# Designing a nanobody against carbon-monoxide dehydrogenase

The target is carbon-monoxide dehydrogenase (acceptor): MEKTTIPPEVMVSVTINGEVRQAPAEPRTLLAYFIRDTLGLTGTHVGCDTTSCGACTVLLDGVPVKSCTVLAVQANGHQIETVEGLEHDGRLHPLQQAFWDNHGLQCGFCTPGMLMTTTALLRRKLDVTEDEVRRAISGNLCRCTGYVNIVKAVLDARQRMKEEKAEV

The starting nanobody, numbered sequentially along its chain: QVQLVESGGGLVRPGGSLRLSCAASGSISSINTMGWYRQAPGKQRELVARINSNGPAIYADSVKGRFTISRDNAKNAVYLQMNSLKPEDTAVYYCNALVKRYFWENYWGQGTQVTVSS

All structures and outcomes here are computed rather than measured, so every statement about binding is a prediction.

## 1. What happens with valine in place of Ala57 and glutamine in place of Leu98?

The binder's Ala57, in CDR2, grazes the target's Val20, while Leu98, in CDR3, rests against its Gly18. The pair is expected to hurt badly relative to the starting design. No reliable binding arrangement emerges. A polar amide may suit the surface at Gly18 less well than leucine, but the valine could also be responsible.

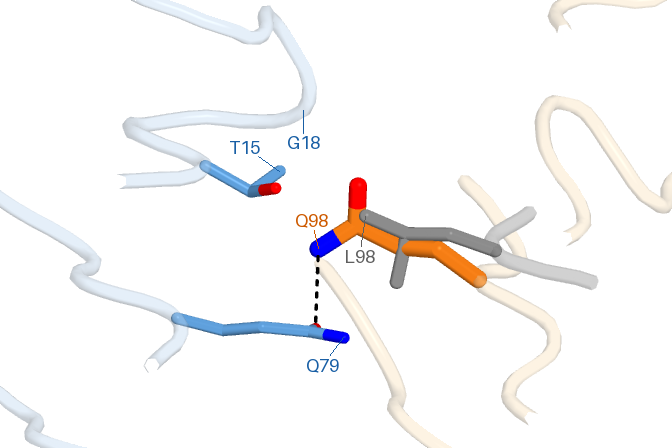
Glutamine in place of Leu98 near Thr15, Gly18 and Gln79, with the old side chain gray, the new one orange and target residues blue. The close-ups each come from a single predicted structure, whose polar contacts are dashed; the description keeps to bonds found in a majority of the models.

## 2. How about glycine in place of Phe103 and glutamine in place of Asn106?

Both sit in CDR3. Phe103 nestles among the target's His93, Thr119, Leu122, Arg123 and Met161, and Asn106 hydrogen-bonds to its Gln79. The combination is computed to be strongly unfavorable, and the binder cannot be placed with confidence. Losing the ring probably empties a largely nonpolar pocket, though the longer amide may contribute.

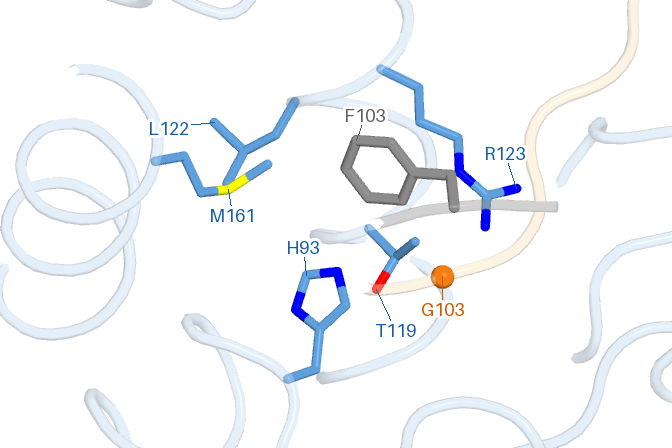
Glycine in place of Phe103, with target His93, Thr119, Leu122, Arg123 and Met161.

## 3. What if tyrosine in place of Phe103 accompanies glutamine in place of Asn106?

The same pocket contacts and hydrogen bond to target Gln79 are involved, now with an aromatic ring retained. This too is expected to hurt greatly, leaving no dependable model of the complex. Either the added hydroxyl or the longer amide could be a poor fit.

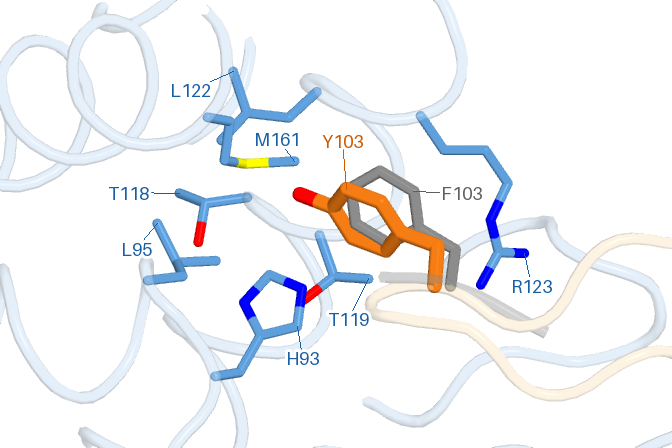
Tyrosine in place of Phe103, laid onto the earlier pose near target His93, Thr119, Leu122, Arg123 and Met161.

## 4. What follows from alanine in place of Ile58 and phenylalanine in place of Tyr102?

Ile58, in CDR2, lies against the target's Ser13 and Val20. Tyr102, in CDR3, touches target Pro94, Met161 and Glu164, hydrogen-bonds to Glu164, and bonds through its backbone to His93. The pair is expected to help, and becomes the best design so far.

Ala58 now meets target Gln22. Phe102 loses the Glu164 hydrogen bond, keeps the other contacts and adds Lys165. The binder's Thr33 also settles against target Glu19, and its Arg50 against Thr15 and Val20. Less bulk at 58 may let this face sit closer, but neither substitution can be credited alone.

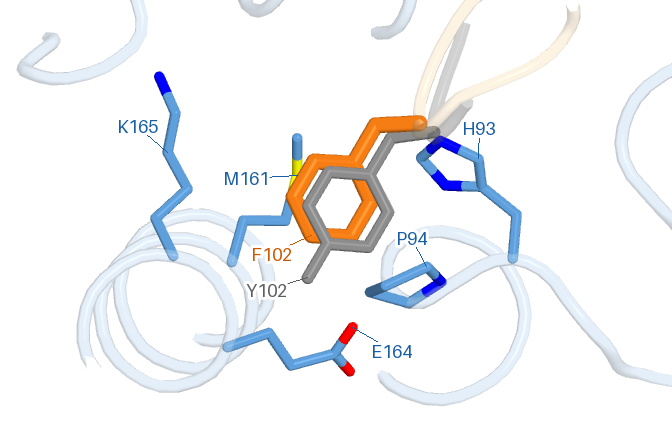
Phenylalanine in place of Tyr102, with target His93, Pro94, Met161, Glu164 and Lys165.

## 5. What does isoleucine in place of Phe102 do?

The ring spans the target's Pro94, Met161, Glu164 and Lys165, and its backbone bonds to His93. The substitution is computed to be favorable and joins Ala58 in the best design so far. Ile102 keeps only the backbone bond and the Met161 contact, and the binder's Arg50 lies less snugly against target Thr15. The contacts do not explain the gain, though a compact hydrophobic side chain may suffice here.

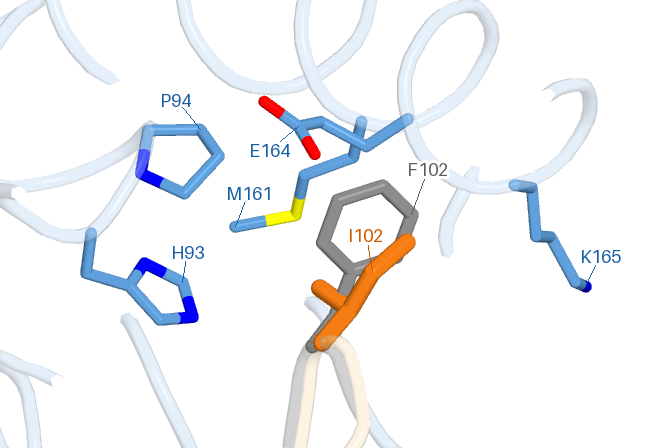
Isoleucine in place of Phe102, with target His93, Pro94, Met161, Glu164 and Lys165.

## 6. What about lysine in place of Arg50 and histidine in place of Arg101?

Arg50, in CDR2, hydrogen-bonds to the target's Thr15 and leans on its Val20. Arg101, in CDR3, has no lasting target contact. The pair is computed to be about neutral and is not carried forward. Lys50 reproduces arginine's contacts, presumably because it is also long and positively charged, while His101 stays unengaged.

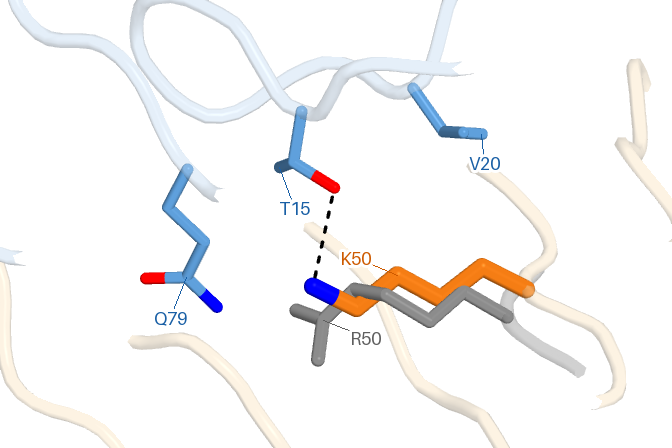
Lysine in place of Arg50, with target Thr15, Val20 and Gln79.

## 7. And glutamate in place of Arg50 with tryptophan in place of Arg101?

Again, Arg50 engages target Thr15 and Val20, while Arg101 has no regular partner. Against the best design so far, these substitutions are expected to hurt severely. The model finds no convincing placement. A negative charge may be unwelcome near the target's Glu19, although the bulky tryptophan could also disturb CDR3.

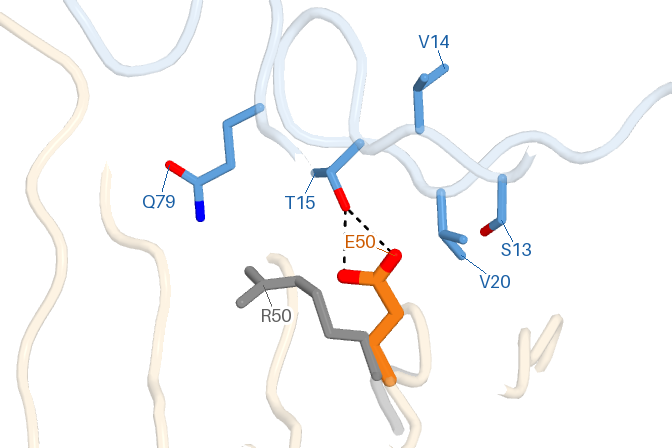
Glutamate in place of Arg50, with target Ser13, Val14, Thr15, Val20 and Gln79.

## 8. How does arginine in place of Asn52 fare with leucine in place of Arg101?

Asn52, in CDR2, touches the target's Glu19 and Val20 and hydrogen-bonds to the Val20 backbone, whereas Arg101 holds nothing steadily. The result is computed to be highly unfavorable. The binder adopts a different pose, with Arg52 forming a salt bridge to target Glu9 and touching Pro24, and Leu101 unengaged. Arginine may be too long for asparagine's site, though leucine's share is unknown.

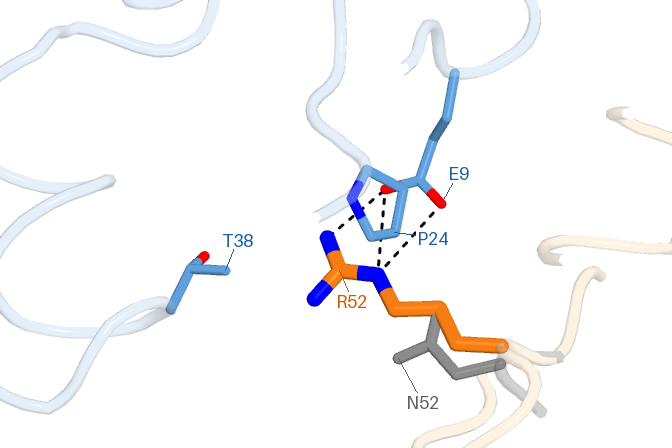
Arginine in place of Asn52 near target Glu9, Pro24 and Thr38, with the old binder laid onto the new pose.

## 9. What comes of glutamate in place of Asn32 and valine in place of Ala58?

Asn32, in CDR1, brushes the target's Gly18, and Ala58 sits against its Gln22. Together the substitutions are expected to hurt considerably, and no trustworthy complex forms. Glutamate could be repelled by target Glu19, or valine could restore awkward bulk at 58.

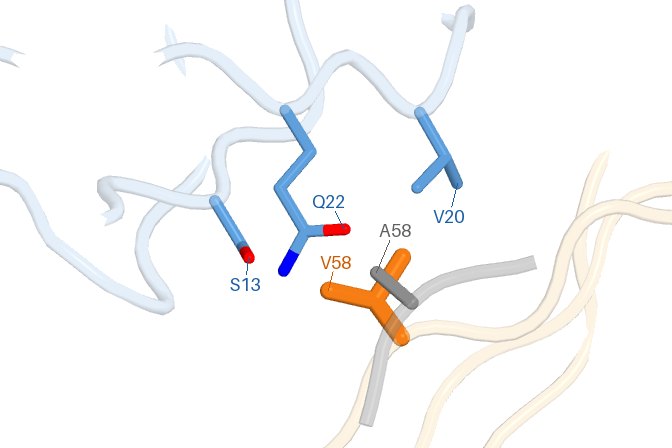
Valine in place of Ala58, with target Ser13, Val20 and Gln22.

## 10. What does tyrosine in place of Phe103 do alone?

In the best design so far, Phe103 contacts the target's Thr119, Leu122, Arg123 and Met161. Adding the hydroxyl is computed to be very unfavorable. Tyr103 gains a hydrogen bond to the Arg123 backbone but loses Leu122, and the binder's Ile102 loses its backbone bond to target His93. Accommodating the hydroxyl probably shifts the ring and the loop with it.

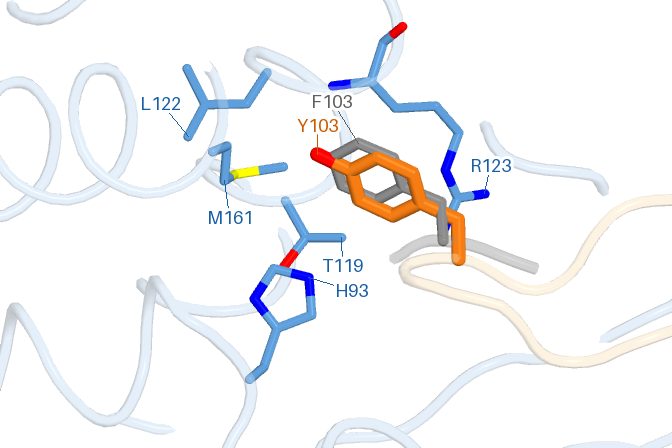
Tyrosine in place of Phe103, with target His93, Thr119, Leu122, Arg123 and Met161.

## 11. What is the effect of glutamine in place of Arg50?

Arginine supplies a hydrogen bond to target Thr15 and contact with Val20. This substitution is expected to hurt. Gln50 keeps the bond but loses Val20, while the binder's Thr33 trades its contact with target Glu19 for a hydrogen bond to the Gly18 backbone. Length or positive charge therefore seems to matter at 50, beyond hydrogen bonding.

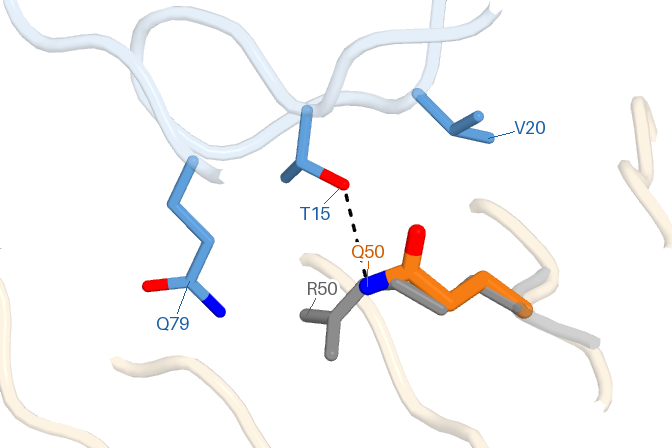
Glutamine in place of Arg50, with target Thr15, Val20 and Gln79.

## 12. What about threonine in place of Ala58 and aspartate in place of Arg101?

Ala58 touches the target's Gln22, and Arg101 makes no consistent contact. The pair is computed to be deeply unfavorable, leaving the binder's position uncertain. Threonine branches like valine and isoleucine, so it may crowd position 58, but the charge reversal in CDR3 could equally be responsible.

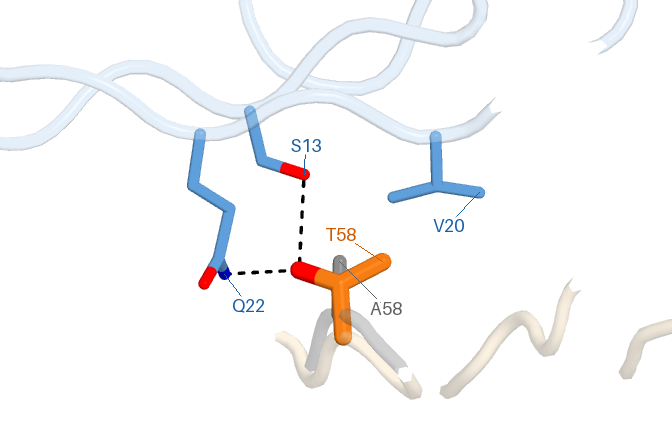
Threonine in place of Ala58, with target Ser13, Val20 and Gln22.

## 13. What happens with leucine in place of Tyr59 and glutamine in place of Phe103?

Tyr59, in CDR2, skims the target's Gln22, while Phe103 fills the pocket beside its Leu122 and Met161. This combination is expected to hurt a great deal. Leu59 gains a backbone hydrogen bond to Gln22, but Gln103 touches and bonds to Arg123 alone. The binder also loses the bonds from Lys100 to the target's Leu86 backbone and from Ile102 to His93. Lost nonpolar packing at 103 is the likelier cause, though it is not isolated here.

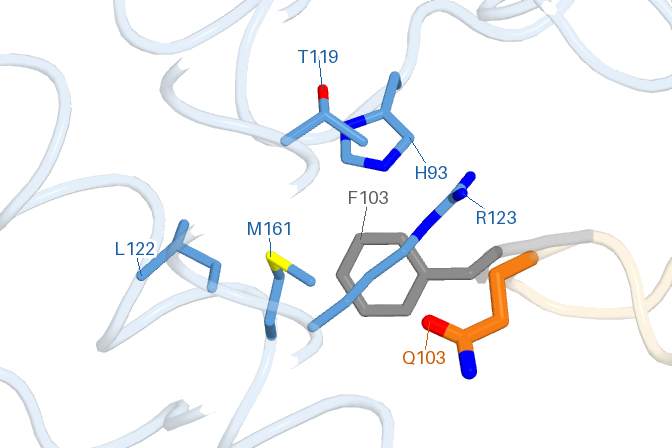
Glutamine in place of Phe103, with target His93, Thr119, Leu122, Arg123 and Met161.

## 14. How do methionine in place of Ile51 and serine in place of Asn106 fare?

Ile51, in CDR2, has marginal contact with the target's Val20, and Asn106 hydrogen-bonds to its Gln79. The pair is computed to be strongly unfavorable. Met51 remains marginal, and Ser106 loses the bond, probably being too short. The binder's Thr33 and Arg50 also slip off target Glu19 and Val20, respectively, which either substitution might cause.

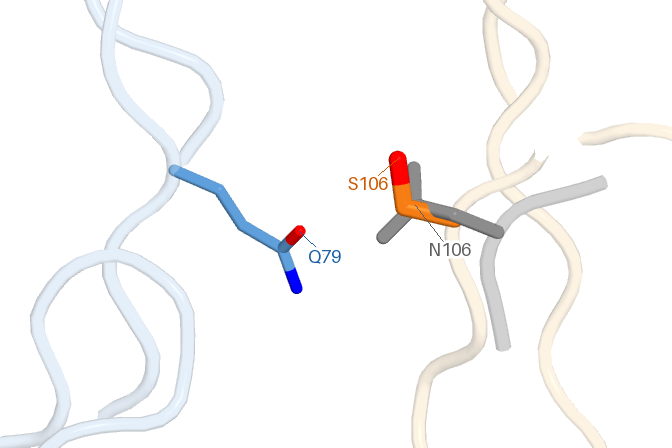
Serine in place of Asn106, with target Gln79.

## 15. What does leucine in place of Asn32 change?

Asn32 only grazes the target's Gly18. The substitution is expected to hurt substantially. Leu32 finds no stable partner, and neighboring Thr33 loses target Glu19. Asparagine may help shape CDR1, since its direct contact hardly explains so large an effect.

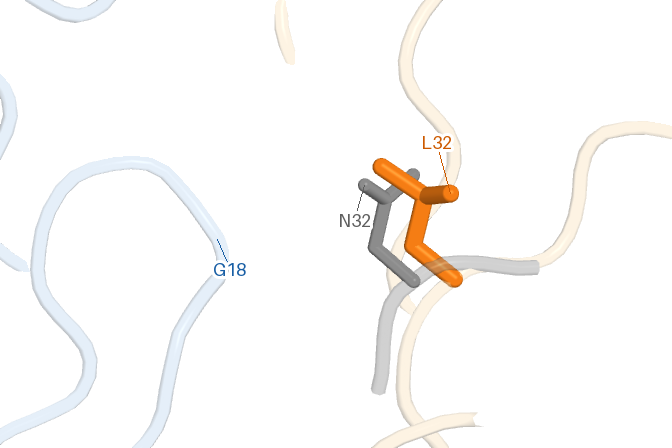
Leucine in place of Asn32, with target Gly18.

## 16. What about threonine in place of Arg50?

Arg50 reaches across to the target's Thr15 and Val20. Threonine here is computed to be unfavorable. It loses the hydrogen bond and only brushes both residues, consistent with a preference for a long, positive side chain.

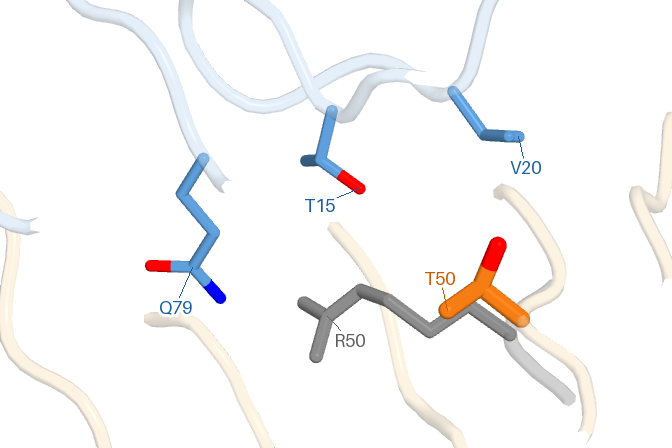
Threonine in place of Arg50, with target Thr15, Val20 and Gln79.

## 17. What follows from glutamine in place of Asn96?

Asn96, at the base of CDR3, lightly touches the target's Gln79. Lengthening it is expected to hurt severely. Gln96 makes the same faint contact, while the binder's Arg50 moves snugly against target Thr15 and its Thr33 leaves Glu19. These modest shifts leave the size of the loss unexplained.

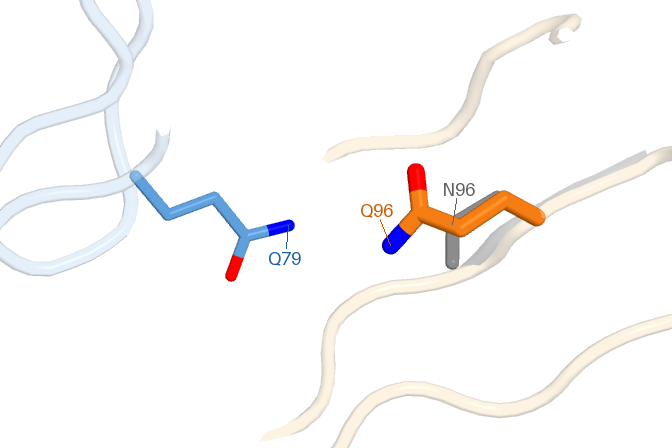
Glutamine in place of Asn96, with target Gln79.

## 18. What does tyrosine in place of Thr33 do?

Thr33, in CDR1, rests against the target's Glu19. The substitution is computed to be unfavorable. The binder takes another pose, with Tyr33 against target Met11, suggesting that the ring is too large for threonine's site.

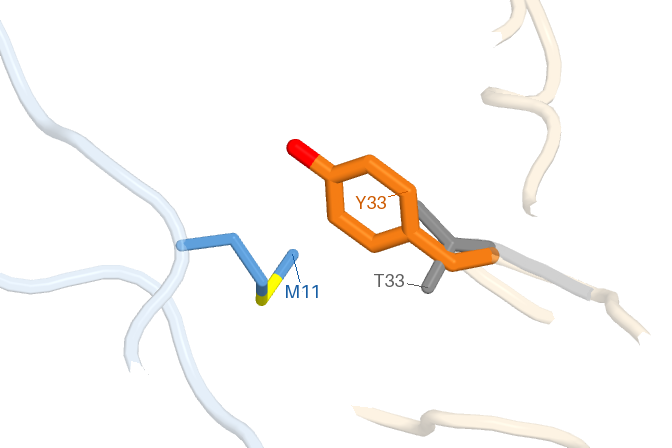
Tyrosine in place of Thr33 near target Met11, with the old binder laid onto the new pose.

## What does this target want from a binder?

The best design overall comes from round 5, with alanine in place of Ile58 and isoleucine in place of Tyr102. It is predicted to bind far better than the start, with moderate confidence in its interface.

Its sequence is: QVQLVESGGGLVRPGGSLRLSCAASGSISSINTMGWYRQAPGKQRELVARINSNGPAAYADSVKGRFTISRDNAKNAVYLQMNSLKPEDTAVYYCNALVKRIFWENYWGQGTQVTVSS

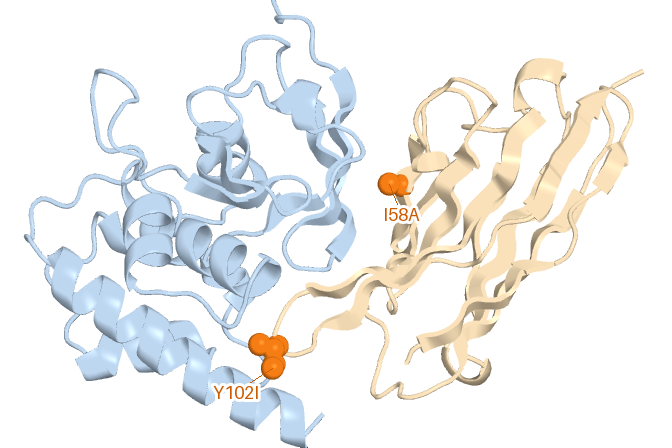
The final complex, with the target pale blue, the binder pale orange and side chains that differ from the start as orange spheres.

In CDR3, the predictions favor phenylalanine at 103, among the target's Thr119, Leu122, Arg123 and Met161, and a compact hydrophobic residue at 102 whose backbone bonds to target His93. Leu98 and Asn106, which meet target Gln79, seem worth keeping, though they were changed only in pairs. The binder's Lys100 bonds to the backbone of target Gly85 and Leu86, its Trp104 covers Asn17, Gly18 and Glu81, and its framework Leu47 touches Gly77, but none of these was varied.

Facing the target's Thr15, Glu19, Val20 and Gln22, the predictions favor a long, positive side chain at binder position 50 and a small one at 33. Paired substitutions point more tentatively to asparagine at 52 and alanine at 58.

The predictions argue against polar groups at 103, even when they add a hydrogen bond, and against shorter, neutral residues at 50. They also caution against treating light contacts as free to change, since replacing the binder's Asn32 or Asn96 alone is expected to hurt greatly.